Replacements in a nanobody against a SWIM-type domain

The surface covered by this nanobody lay mostly along the strands of its target, a SWIM-type domain-containing protein from a Candidatus Aenigmatarchaeota archaeon, and extended into the adjoining loops. Every structure and binding outcome described here was computed, and none was measured.

Target sequence: MVSKKVKEKGLEIFKEGKVKKEFETSRRIHFSVVGETETHFVIYDKQTKKFDCDCTYMTLHRKICSHALAAKYFLEKSKEKPL

Starting nanobody: QVQLQESGGGLVQAGGSLRLSCAASGRTSSIYMMGWFRQAPGTEREFVAAIVIEDGETYYADSVKGRFTISIDKAKNTVYLQMNSLKPEDTAVYYCAATTRDSSRRIRFYWGQGTQVTVSS

Folding the sequences together gives this model.
Amino acid sequence: MVSKKVKEKGLEIFKEGKVKKEFETSRRIHFSVVGETETHFVIYDKQTKKFDCDCTYMTLHRKICSHALAAKYFLEKSKEKPL
Amino acid sequence: QVQLQESGGGLVQAGGSLRLSCAASGRTSSIYMMGWFRQAPGTEREFVAAIVIEDGETYYADSVKGRFTISIDKAKNTVYLQMNSLKPEDTAVYYCAATTRDSSRRIRFYWGQGTQVTVSS
Repeated sequence: MVSKKVKEKGLEIFKEGKVKKEFETSRRIHFSVVGETETHFVIYDKQTKKFDCDCTYMTLHRKICSHALAAKYFLEKSKEKPL
Repeated sequence: QVQLQESGGGLVQAGGSLRLSCAASGRTSSIYMMGWFRQAPGTEREFVAAIVIEDGETYYADSVKGRFTISIDKAKNTVYLQMNSLKPEDTAVYYCAATTRDSSRRIRFYWGQGTQVTVSS
């Protein structure tokens, strides 16, 4: 379950254009996400469908952080748009 | 569980070259990808280059394509960044990074201490 605060922050990061897809491998998509104090790096695994982030929140809590959620929003919106 | 040690930074004139090295130790068999990131004072840390260990595929930020080359010596668990045609804009602390996969299918990030690259005009 994702808290209201984390959802709101993730959406804000996405809407502010702070997510960038850096590259994509056959298995994974790699993102940079500009956070409040520093840029974080997020990886989406296409097989497991899970996001991982280099931030302390995900490392300590094993819960999706606002950075990973922003990358998720970015990925979902890019799939909805024509190339 | 993975330690990264960078070397090869220094001062170089614009147009010059440097080669950075990053030696990985510890539980290196779990490493999926190694790469380089950089951060200049007052800016965000940015992606520079990455190499996927298993297949050797490489990826570069647009700002360095054609000038930088990432490579690996798998026997030494060491990744290299050959930096050519250096510009003052390349001045930064360069960080080695590694990502690992464990049995829980979590991806973990490991960072080196960084090495300073200074490009004078």

Numbering runs sequentially along each chain, not by an antibody scheme. All replacements were in the binder, and each variant was compared with the parent, the best design up to that point. At the start, the binder's framework and CDR2 lay against target F23, its framework and CDR3 met target F41, and its CDR1 reached target R28.

With I to L at position 107, predicted binding got better, and this variant became the parent. The CDR3 leucine kept the isoleucine's packing on target I43 and D52 and its backbone hydrogen bond to D52, while also reaching target R28. Binder Y32 gained packing and a hydrogen bond with target H30. Moving the side chain's branch outward probably improved the fit.

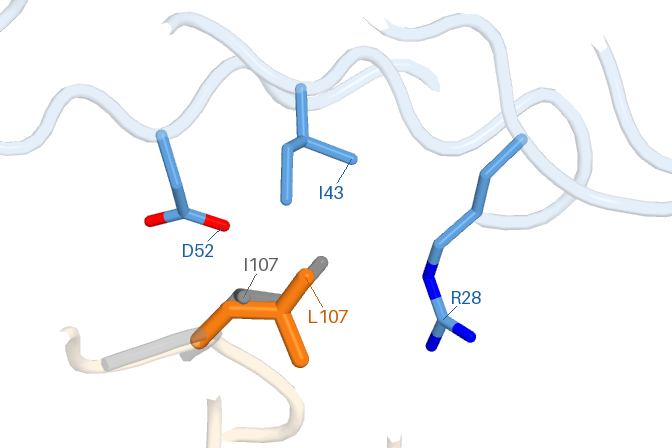
I to L at position 107 beside target R28, I43 and D52, with the old side chain gray, the new one orange and target residues blue. Here and below, any dashes link polar atoms that lie close in one sampled model; a bond that most other predictions lack is treated as absent in the text.

S to E at position 104, R to F at 105, R to Q at 108 and F to Y at 109 were together a probable wash, so the parent stood. The first three new CDR3 side chains made no lasting contact. In a shifted pose, binder Y109 kept target F41 and I43 and hydrogen-bonded to H30, but left D52, C53 and D54. Gains and losses may have cancelled.

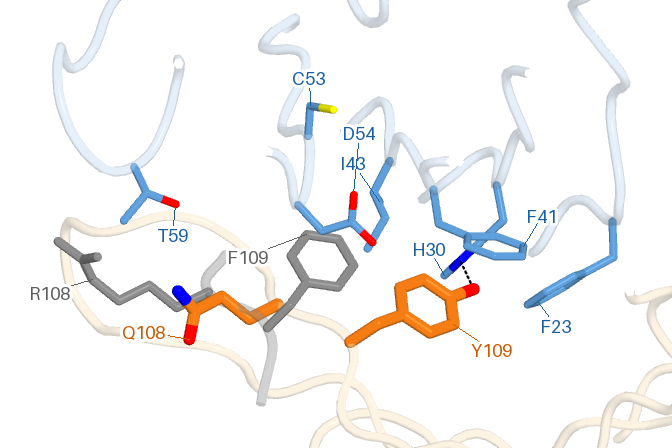
F to Y at position 109 and R to Q at 108, with target H30, F41, I43, D54 and T59.

Y to I at position 59 probably left the binder holding the target less tightly, and was dropped. The CDR2 tyrosine had rested on target F23 and T25, whereas isoleucine reached only T25. The pose moved, separating binder Y32 from target H30 and binder F37 from target F41. The ring's contact with F23 may have helped hold the binder's orientation.

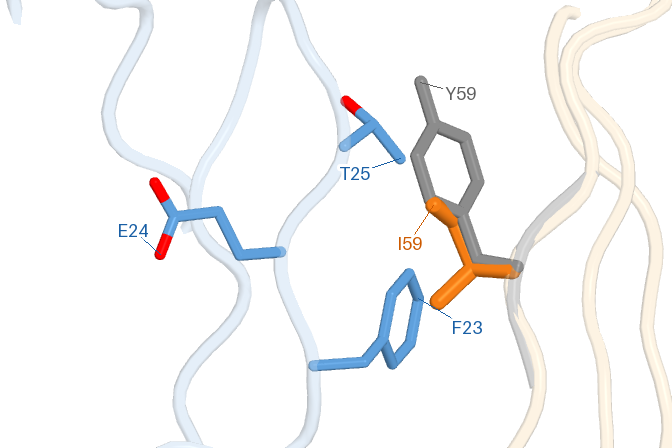
Y to I at position 59 near target F23, E24 and T25, with the old binder laid onto the new pose.

Y to M at position 59, S to A at 104, L to Y at 107 and F to I at 109 made the binder far less potent in the prediction, and were discarded. Binder M59 lost target F23, and A104 remained peripheral. As the pose shifted, binder Y107 left target R28 and took over much of the patch that binder F109 had covered, leaving I109 with only target F41. No single replacement could be blamed.

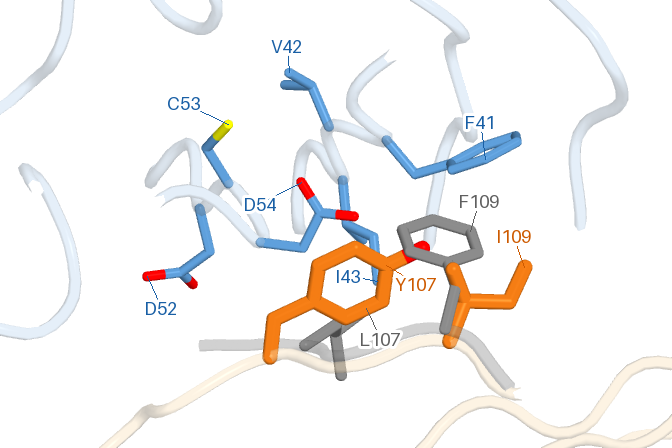
L to Y at position 107 and F to I at 109 near target F41, I43 and D52 to D54, with the old binder laid onto the new pose.

For Y to T at position 32, Y to M at 59, L to Q at 107 and F to I at 109, expected binding was weaker than the parent's, which stayed in place. Binder T32 lost target H30 and only grazed R28, while binder I109 gave up target D52 to D54. Binder M59 kept its neighbors and Q107 hydrogen-bonded to target R28, but the pose shifted. Removing three aromatic rings plausibly cost more than that bond returned.

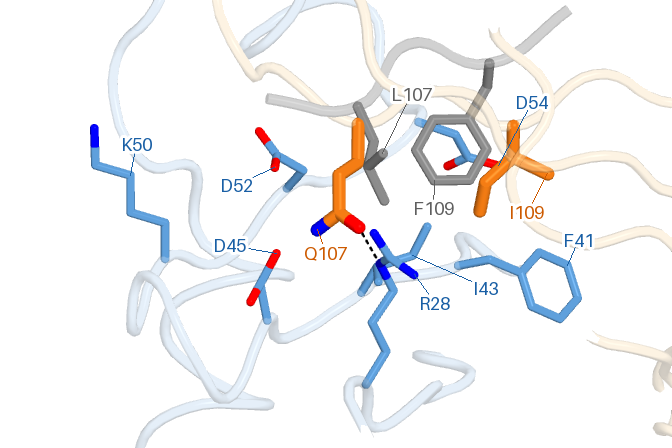
L to Q at position 107 and F to I at 109, with target R28, F41, I43, D52 and D54.

As far as predicted binding went, R to H at position 105 was neutral, and the parent was retained. The CDR3 arginine had sat near the like charge of target R27. Histidine removed that pairing but found no stable contact of its own.

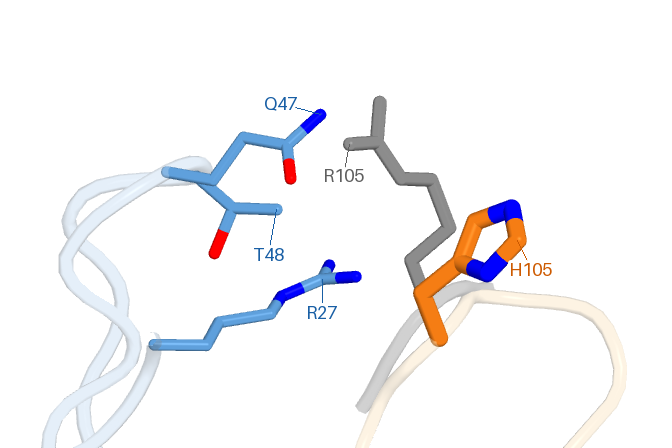
R to H at position 105 near target R27, Q47 and T48.

When it came to R to E at position 101, modelled binding improved, giving a new parent. The CDR3 arginine had held no consistent contact, whereas glutamate formed salt bridges with target R27 and R28. Binder E54 also paired with target R27. An acid facing two adjacent arginines was the likely source of the gain.

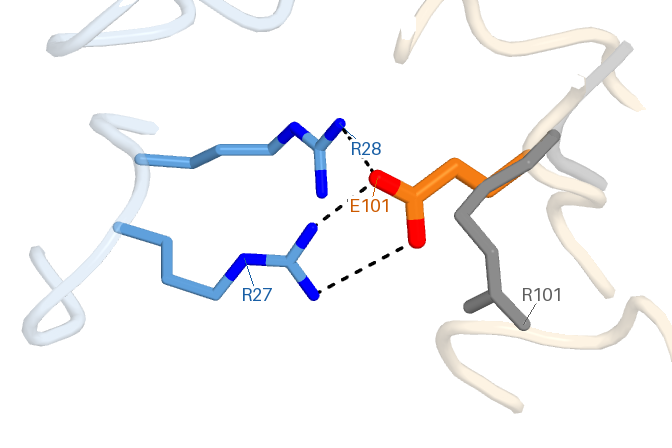
R to E at position 101 with target R27 and R28.

S to D at position 29 made no apparent difference to predicted binding and was not kept. Neither side chain at this CDR1 position engaged the target, so the added acid had no partner.

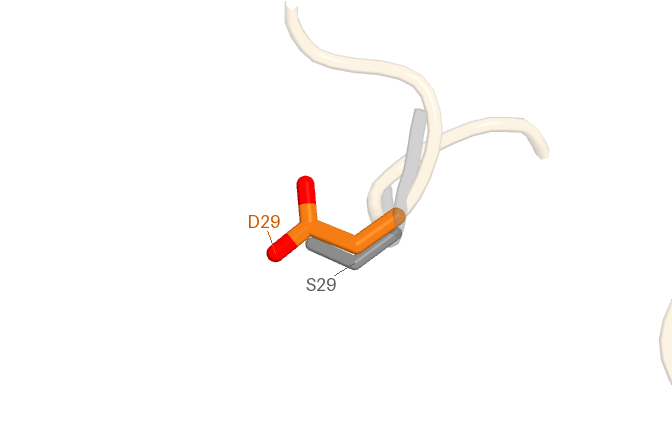
S to D at position 29, with no target residue close enough to be drawn.

I to L at position 31, V to I at 52, T to V at 99 and R to H at 105 probably tightened binding, and all passed into the new parent. Binder L31 stayed off the target, but I52 and V99 turned glancing contacts into packing on target T25 and I43, respectively. In the outgoing parent, binder R105 had bonded with target D45 and Q47 while lying close to R27 and R28. Histidine gave up those bonds and the charge crowding, hydrogen-bonded to R27 and still rested on T48. Closer nonpolar packing and reduced repulsion were both plausible causes, but were not separated.

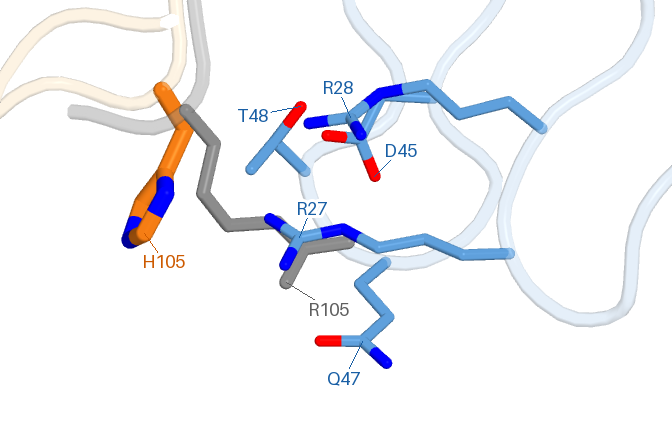
R to H at position 105 among target R27, R28, D45, Q47 and T48.

L to E at position 107 appeared to make the binder less potent in the model, and was rejected. Glutamate kept leucine's contacts and added a salt bridge to target R28, but it also lay close to target D45 and D52. Repulsion from those acids probably outweighed the bridge.

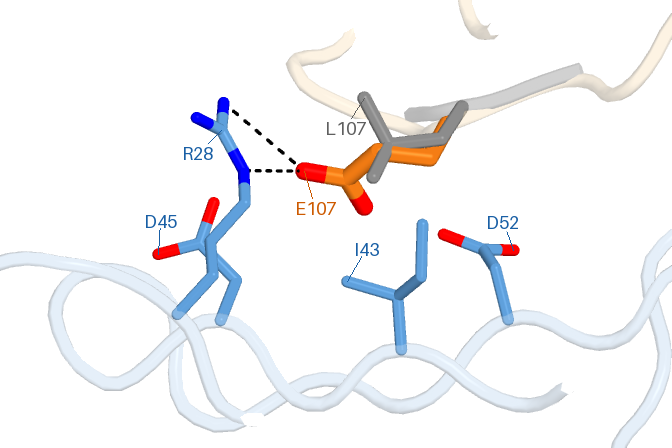
L to E at position 107 with target R28, I43, D45 and D52.

For A to N at position 50, expected binding was on par with the parent's, and alanine stayed. Both CDR2 side chains lay against target F23, and the amide gained no hydrogen bond to the target.

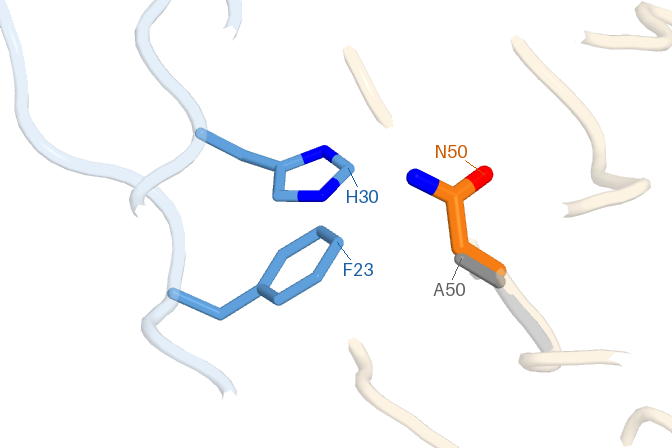
A to N at position 50 near target F23 and H30.

R to Y at position 108 was neutral for predicted binding and was not adopted. The CDR3 arginine had no settled partner, while tyrosine leaned against target R62. That added contact seemed to count for little.

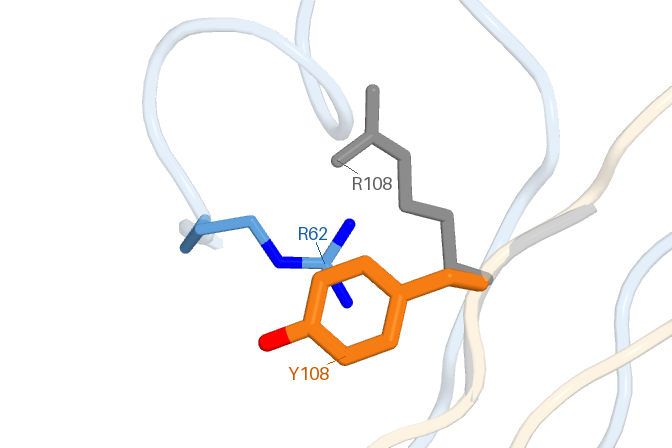
R to Y at position 108 beside target R62.

With Y to G at position 32, predicted binding got worse, so tyrosine remained. Its CDR1 ring had packed against target R28 and H30, with a hydrogen bond to H30. Glycine had no side chain to supply either interaction, which probably explained the loss.

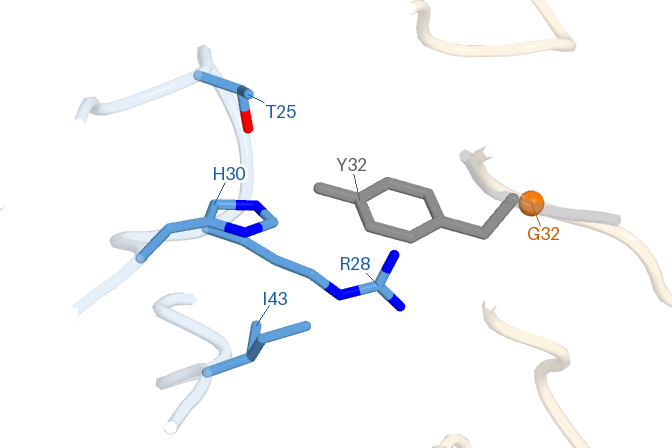
Y to G at position 32 near target T25, R28, H30 and I43.

Y to H at position 32, I to F at 52, Y to L at 59 and F to V at 109 were a probable severe impairment, and none was kept. In the parent, these positions had covered target R28 and H30, F23 and T25, and the patch around F41. The variant's placement was too uncertain to assign new contacts or single out a cause.

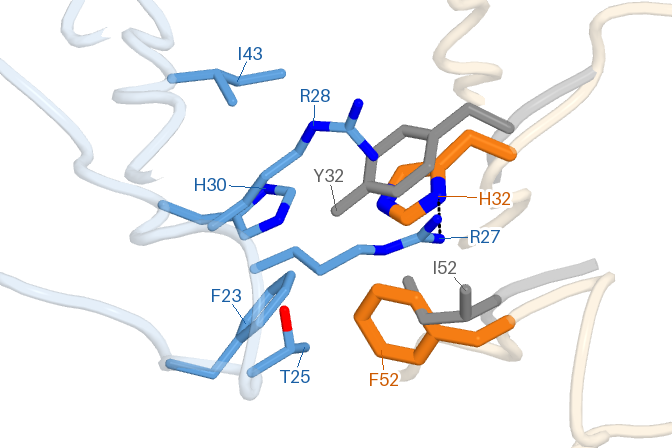
Y to H at position 32 and I to F at 52, with target F23, T25, R28 and H30.

F to L at position 109 probably loosened binding, and the parent stood. Phenylalanine had spanned target F41, I43, C53 and D54, but leucine touched only D54. A new hydrogen bond from binder W111 to target D54 did not appear to compensate. This patch seemed to need a broad ring, consistent with the tyrosine-containing variant having held level.

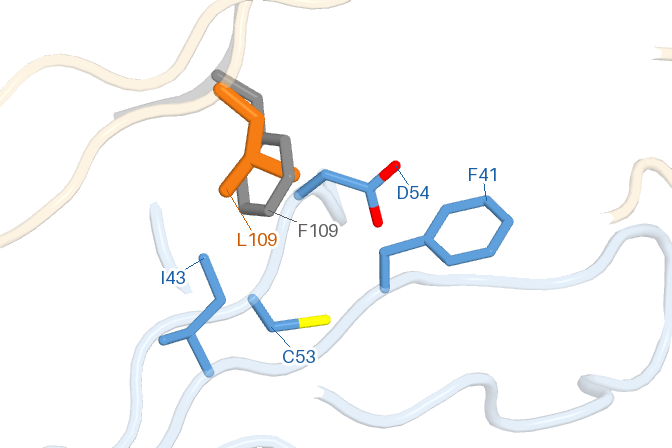
F to L at position 109 with target F41, I43, C53 and D54.

L to W at position 107 left the binder far less potent in the prediction, and was discarded. Tryptophan still packed on target R28, I43 and D52, but the backbone hydrogen bond to D52 disappeared. Binder V99 also lost target I43, and binder R106 left target K50. The bulky double ring may have pushed CDR3 out of position.

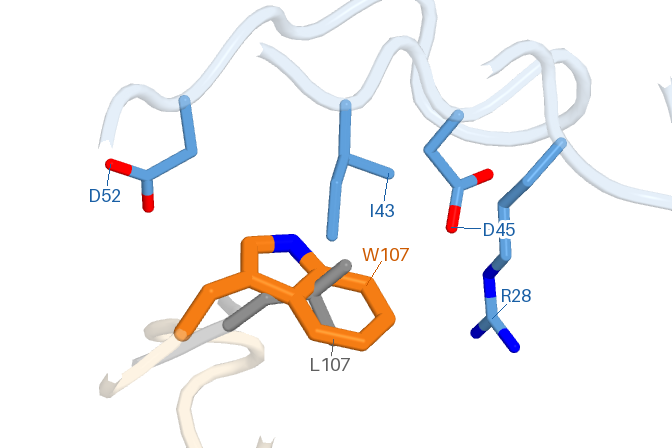
L to W at position 107 with target R28, I43, D45 and D52.

For L to Y at position 107, expected binding matched the parent's, and leucine was retained. Tyrosine preserved the backbone bond to target D52, packed on I43, D45 and D52, and hydrogen-bonded to R28 and D45. A single ring with a polar tip thus seemed to fit, although its extra bonds brought no net gain.

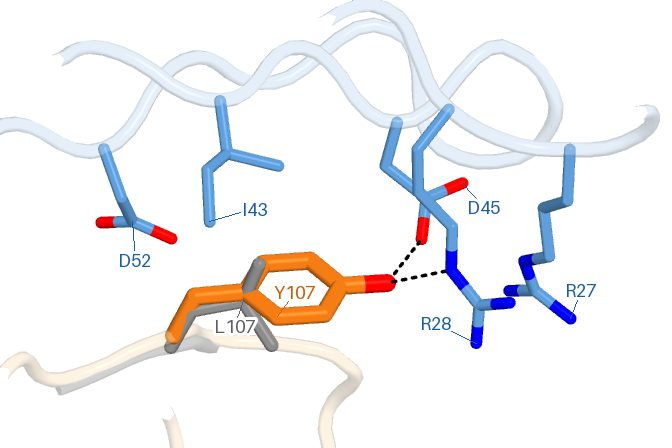
L to Y at position 107 with target R27, R28, I43, D45 and D52.

The best design overall carried I to L at position 31, V to I at 52, T to V at 99, R to E at 101, R to H at 105 and I to L at 107. Its interface was modelled with confidence, and its predicted binding was far better than the starting nanobody's.

Final nanobody: QVQLQESGGGLVQAGGSLRLSCAASGRTSSLYMMGWFRQAPGTEREFVAAIIIEDGETYYADSVKGRFTISIDKAKNTVYLQMNSLKPEDTAVYYCAAVTEDSSHRLRFYWGQGTQVTVSS

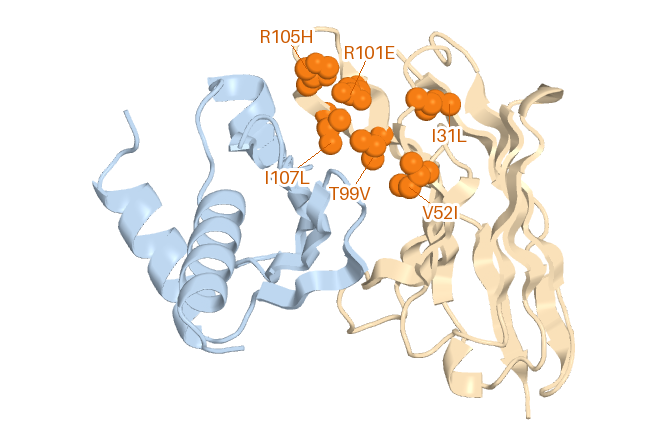
The whole final complex, with the target pale blue, the binder pale orange and side chains that differ from the start as orange spheres.

Overall, the predictions favored aromatic side chains at three binder positions: Y32 against target R28 and H30, Y59 against target F23 and T25, and F109 across target F41, I43, C53 and D54. They favored an acid at binder 101, facing target R27 and R28, and leucine at 107 with its backbone bonded to target D52, where tyrosine was also tolerated. Binder I52, V99 and H105 were supported only as part of a group. Framework F37, R45 and W111 on target F41, E44 on target T39 and F47 on target F23 completed the interface, together with the salt bridge from binder R106 to target D52, though none of these was varied. The replacements tried at binder 29, 50 and 108 offered little. The predictions argued against trading the three rings for smaller, nonaromatic side chains, and against glutamate or tryptophan at position 107.